Designing a minibinder for a plasmid stabilization system protein

The target was a plasmid stabilization system protein from the Microgenomates group.

Target sequence: MIKKFYYSSQFEKNFSKLEKNLRTEAIEELNSFAENPEQTHYRIHPLRKKFSGWFSMTISPDLLIIFKFTKADHSAVLVHNIGTHEIYLN

Starting binder sequence: MFDLMEVDFEKKTVTVKTKDKTITYPFSEISKDGSVPFVPLVDKDGEIIAAFNKNGKKVKIKKN

Computed backbone of the complex, before any changes:
Amino acid sequence: MIKKFYYSSQFEKNFSKLEKNLRTEAIEELNSFAENPEQTHYRIHPLRKKFSGWFSMTISPDLLIIFKFTKADHSAVLVHNIGTHEIYLN
Amino acid sequence: MFDLMEVDFEKKTVTVKTKDKTITYPFSEISKDGSVPFVPLVDKDGEIIAAFNKNGKKVKIKKN
């Protein structure tokens, strides 16, 4: 169970720009992740290279969240960004 | 603009940290309908103006 989410300003900006249905899907996935991380693990992938130590959470075919755990017991998560696969390229 | 925003589901608080200040809001101050303010929204000064709840609905704080 995740006890805390930290949000970046970049996440908040990009989240606000999403269409309503995509915002709803992103919230549903984040909430499912917070309540039961093991049940959502199939959408979660470790990232490599410059994002080593970070993970992606797939929301829809062209929408993903980049995040990392900020505690060793995985009780807190920094939700860094949301967007298309282009957020990997920067 | 903010540097970091914390949603603490255990304490039921939202904390907004800017370069000048850190402000903590209880969930009840943000979401009067009792819903969890899952993704809070802030203005350019770091003040919470709204939030999206667990259903993706926007709840707006009445602040002038």

All structures and binding effects here were predicted by computation, not measured.

The first variant put tyrosine in place of binder Phe2, which touched target Ser8, Ser9 and Glu12, and isoleucine in place of Phe9, which touched target Lys3, Lys4 and Phe5. Our model estimated that the pair diminished binding. Tyr2 added hydrogen bonds to target Ser8 and Glu12, but Ile9 lost target Lys4, and lost packing may have outweighed the polar gains.

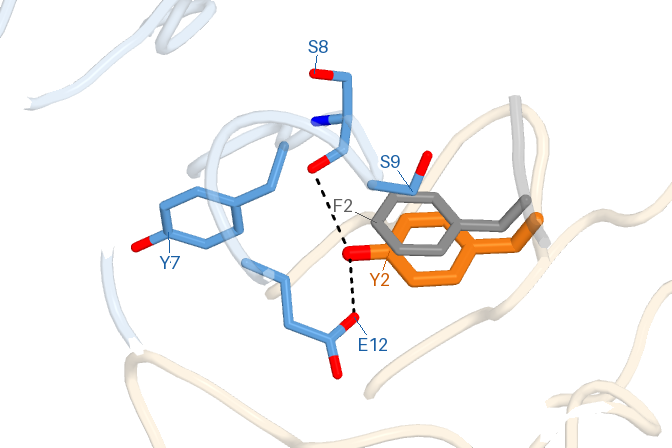
Tyrosine in place of Phe2, with the old side chain gray, the new one orange, and target Ser8, Ser9 and Glu12 blue. Each close-up shows one of several predicted models, with close polar atoms joined by dashes; the description keeps to bonds found in a majority of the models.

With the start still the working design, leucine replaced Phe2, and proline replaced Phe52, which rested against target Phe15 and Arg23. According to the prediction, this variant bound worse. Leu2 lost target Ser8, and Pro52 traded both partners for target Ile27. Proline lacks a backbone NH and may have disturbed its strand.

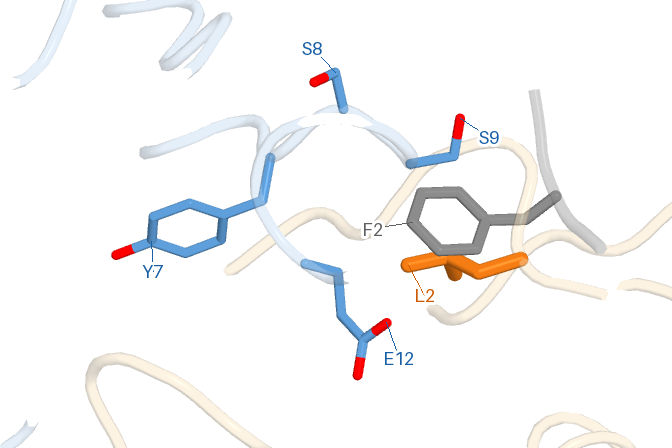
Leucine in place of Phe2, near target Ser8, Ser9 and Glu12.

Consider leucine in place of Phe38, which lay against target Phe5, Ile27, Leu30 and Asn31, with isoleucine in place of Val42, whose backbone hydrogen-bonded to target Glu12. Predicted binding hardly changed, and neither was kept. Both new residues retained these contacts, suggesting that position 38 did not need an aromatic ring.

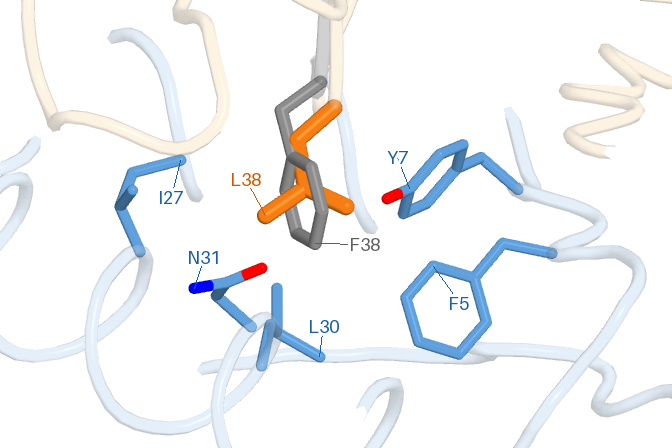
Leucine in place of Phe38, among target Phe5, Ile27, Leu30 and Asn31.

Tyrosines went in place of Val39, which touched target Tyr7, Phe11, Phe15 and Ile27, and Pro40, which touched target Tyr7. The model estimated weaker binding. Tyr39 kept its partners and hydrogen-bonded to target Glu12, but target Tyr7 lost both its contact with position 40 and its hydrogen bond to the binder's Phe38 backbone. The larger rings may have displaced this strand.

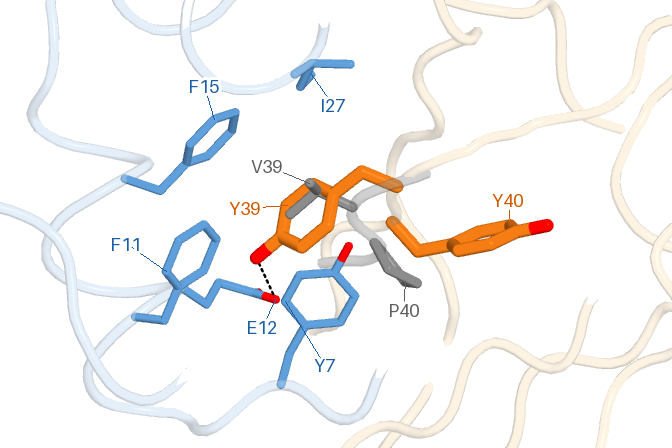
Tyrosines in place of Val39 and Pro40, near target Tyr7, Glu12 and Phe15.

Alanine replaced Val7, which touched target Tyr7, and aspartate replaced Glu10, which formed a salt bridge with target Lys3. The variant was predicted to bind far worse than the working design. Asp10 kept the bridge and Ala7 kept a backbone hydrogen bond to target Phe5, but binder positions 7 and 39 both lost target Tyr7. Alanine was probably too small to cover that ring.

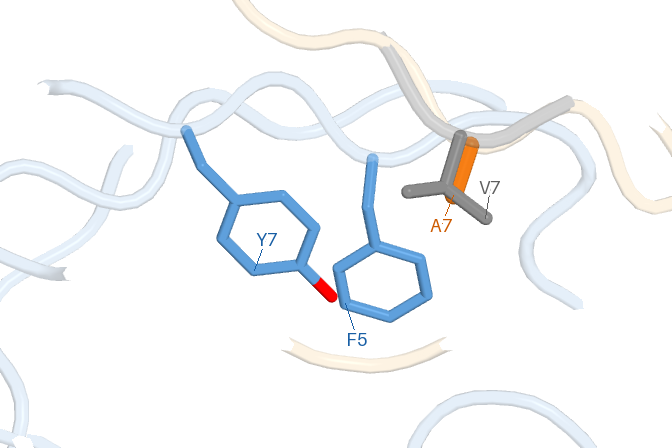
Alanine in place of Val7, beside target Phe5 and Tyr7.

Now take the same aspartate in place of Glu10, paired with glutamine in place of Leu41, which leaned on target Glu12. Computed binding stayed about the same, and the working design stood. The salt bridge survived, while Gln41 only grazed target Glu12 and Ser16. This pointed to alanine as the likelier cause of the preceding loss.

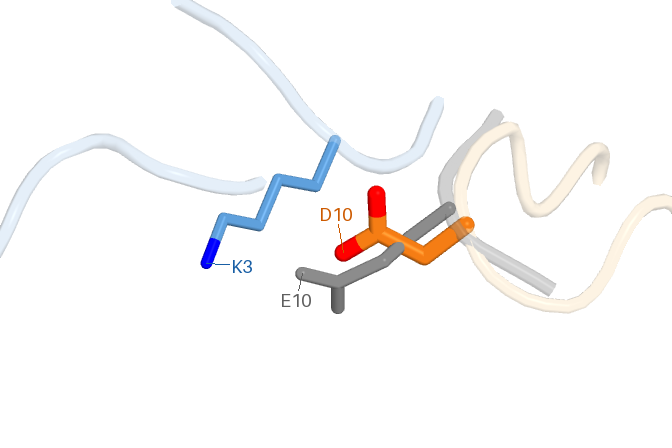
Aspartate in place of Glu10, beside target Lys3.

Lysine replaced Met1, which brushed target Ser9, while methionine replaced Phe38 and leucine replaced Val39, both on the hydrophobic patch around target Ile27. Our model estimated little change in binding, and none was retained. Lys1 made no lasting contact, but Met38 and Leu39 kept their predecessors' partners, so the patch seemed to accept other nonpolar shapes.

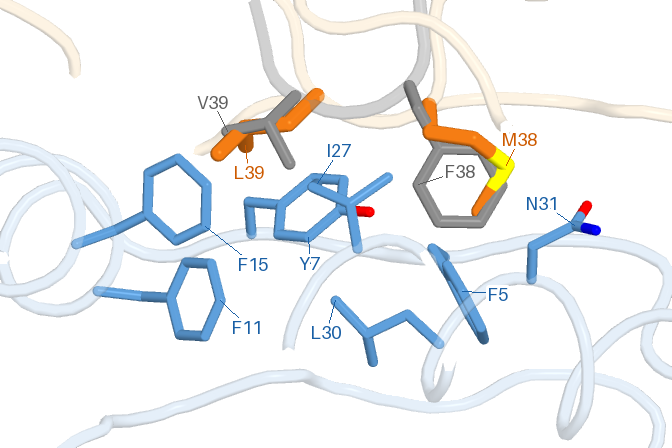
Methionine and leucine in place of Phe38 and Val39, near target Phe5, Tyr7, Phe15 and Ile27.

Next came tryptophan in place of Phe2, beside target Ser8, Ser9 and Glu12, and methionine in place of Leu4, against target Tyr6. The prediction put binding below that of the working design. Both residues kept their partners, and binder Asp3 even gained a backbone hydrogen bond with target Ser9. The contacts did not explain the loss.

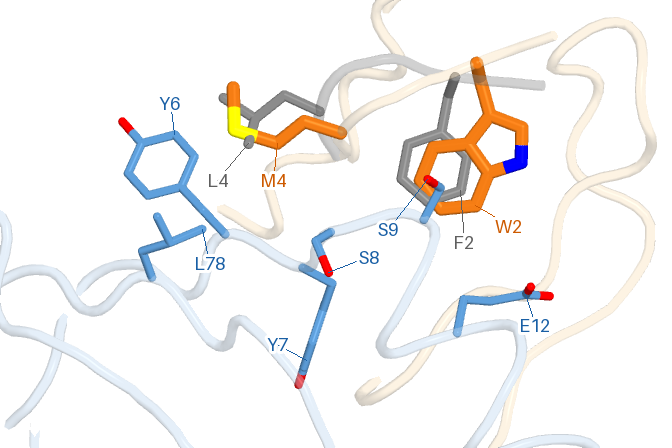
Tryptophan and methionine in place of Phe2 and Leu4, near target Tyr6, Ser9 and Glu12.

Turn to isoleucine in place of Val7, against target Tyr7, and valine in place of Gly56, which skimmed target Thr24 and Ile27. Together they hurt predicted binding. Ile7 kept its contacts and Val56 settled against both neighbors, but binder Phe38 lost target Ile27 and binder Val39 lost target Tyr7. Added bulk at either site may have crowded out existing packing.

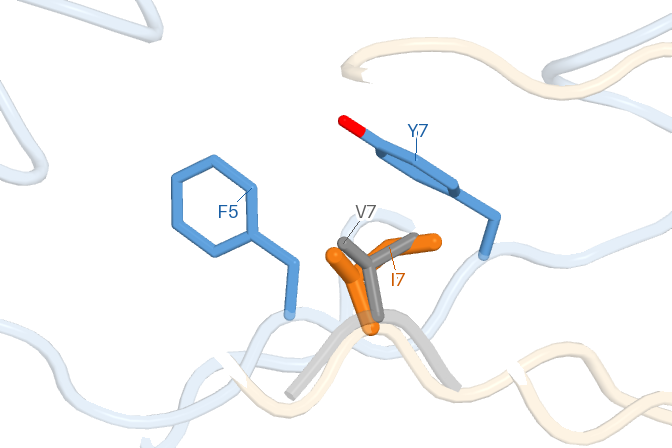
Isoleucine in place of Val7, beside target Phe5 and Tyr7.

Isoleucines replaced Met5, which touched target Tyr7 and paired with its backbone, and Lys32 and Val59, loop residues without lasting target contacts. The model estimated that these mutations boosted binding, and the variant became the working design. No contacts were gained; binder Glu6 lost its salt bridge to target Lys4, and binder Val39 lost target Phe11. Beta-branched Ile5 may have steadied its strand, but no mutation was tested alone.

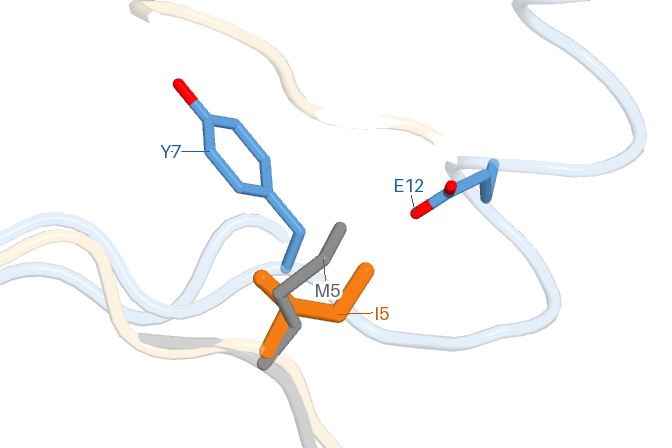
Isoleucine in place of Met5, near target Tyr7 and Glu12.

Lysine then replaced Asp20, which had no stable target partner, and threonine replaced Lys54, which touched target Asn31. According to the prediction, this variant bound much like the working design, which stayed. Lys20 remained unengaged and Thr54 still reached target Asn31, a contact that apparently needed no positive charge.

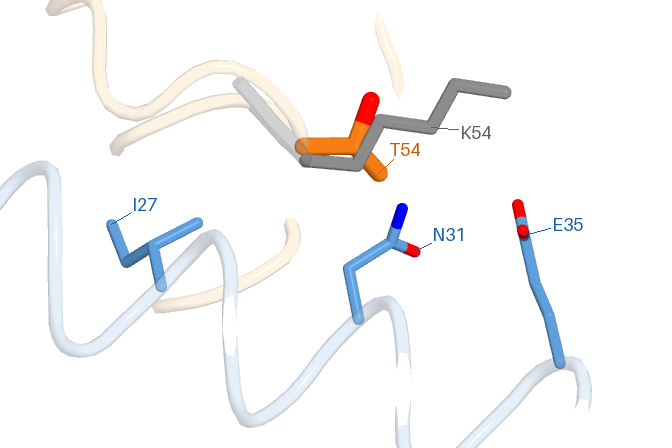
Threonine in place of Lys54, near target Ile27, Asn31 and Glu35.

Consider glutamate in place of Phe9, which lay against target Lys3 and Phe5, and histidine in place of Glu10, that lysine's salt-bridge partner. They hurt modelled binding. Glu9 kept only a backbone hydrogen bond to target Lys3, which His10 scarcely reached. Losing the aromatic packing, the charge pair or both probably mattered.

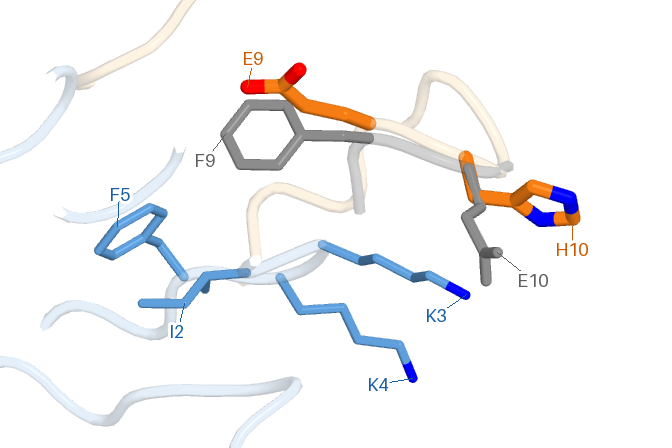
Glutamate and histidine in place of Phe9 and Glu10, near target Lys3 and Phe5.

Asparagine replaced Pro40, which touched target Tyr7, while lysine and asparagine replaced Leu41 and Val42, both partners of target Glu12. Our model estimated a large loss of binding. The new residues made glancing contact at most, and binder Phe38 shifted from target Phe5 to Phe15, losing its backbone hydrogen bond to target Tyr7. The more polar strand seemed to have slipped from its seat.

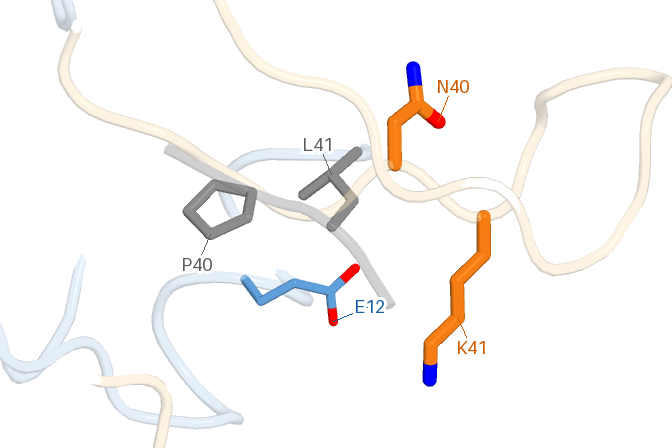
Asparagine and lysine in place of Pro40 and Leu41 near target Glu12, with the old binder overlaid on the new pose.

Another variant had asparagine in place of Leu41, against target Glu12, and leucine in place of Asn53, which grazed target Ile27. It was predicted to bind worse than the working design. Asn41 hydrogen-bonded to target Glu12 and Ser16, while Leu53 stayed marginal. The new bonds may not have repaid the cost of shedding water, or the leucine may have been left exposed.

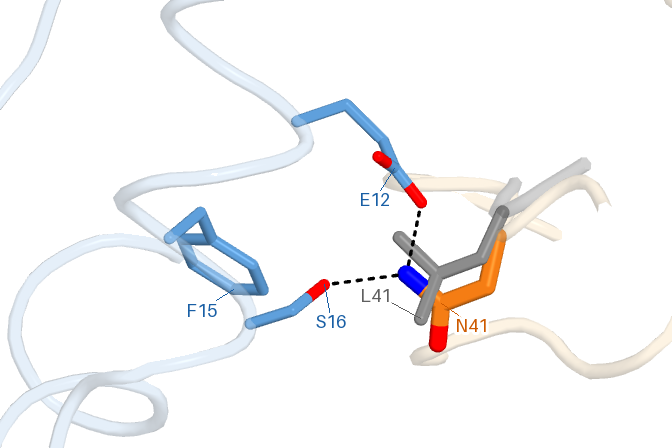
Asparagine in place of Leu41, near target Glu12, Phe15 and Ser16.

Take serine in place of Met1, by now resting on target Ser9, with leucine in place of Phe2, against target Ser8, Ser9 and Glu12. The pair helped predicted binding and entered the working design. Ser1 made no lasting contact, Leu2 kept target Ser9 and Glu12, and binder Leu41 gained target Ser16, perhaps reflecting a closer fit. Leu2 had earlier accompanied Pro52 in a loss, which cast suspicion on the proline, although the backgrounds differed.

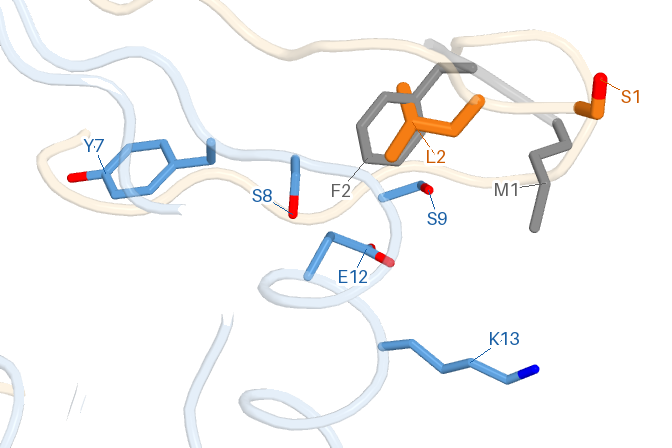
Serine and leucine in place of Met1 and Phe2, near target Ser8, Ser9 and Glu12.

Serines went in place of Val39, which touched target Tyr7, Phe15 and Ile27, and Asn53, at the edge of target Ile27. The model estimated sharply diminished binding. Ser53 stayed peripheral, but Ser39 kept only target Phe15, binder Phe38 lost target Phe5, and binder Pro40 lost target Tyr7. A small polar residue at position 39 probably left the hydrophobic cluster underfilled.

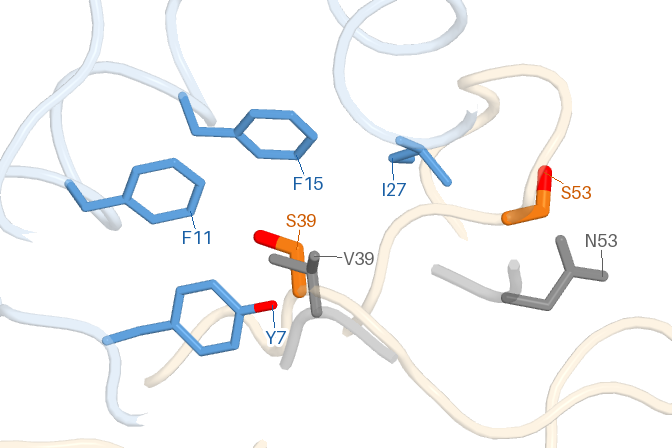
Serines in place of Val39 and Asn53, near target Tyr7, Phe15 and Ile27.

The best design carried Ser1, Leu2, Ile5, Ile32 and Ile59. It was predicted to bind far better than the start, with a confidently modelled interface.

Final binder sequence: SLDLIEVDFEKKTVTVKTKDKTITYPFSEISIDGSVPFVPLVDKDGEIIAAFNKNGKKIKIKKN

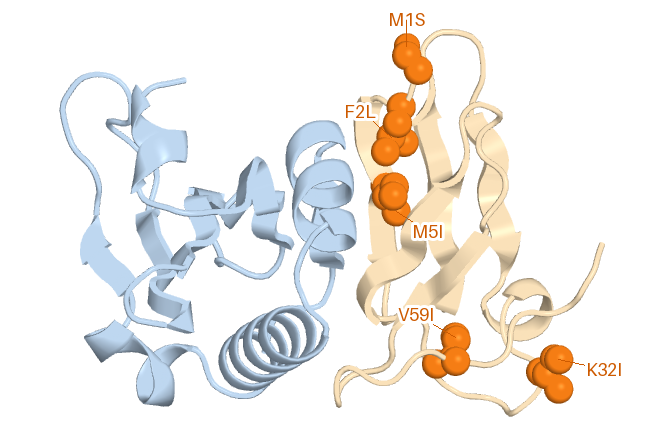
The final complex, with the target pale blue, the binder pale orange and the mutated side chains as orange spheres.

Overall, the predictions favored a binder whose positions 5, 7 and 9 paired backbone to backbone with target Tyr7, Phe5 and Lys3. The preferred side chains there were isoleucine, valine and phenylalanine, with acidic residues at binder positions 8 and 10 facing target Lys4 and Lys3. Smaller residues at positions 1 and 2 were favored as a pair, and isoleucines at 5, 32 and 59 as a group.

The target's hydrophobic patch was best served by nonpolar binder residues: phenylalanine, leucine or methionine at 38 and valine or leucine at 39, supported by Pro40, Leu41, Val42 and Phe52. Though mutations always came in combination, the predictions argued against resizing Val7, removing the rings at 9 or 52, enlarging position 2, and putting tyrosines, serine or a run of polar residues within positions 39 to 42. Extra hydrogen bonds did not rescue variants that gave up existing packing.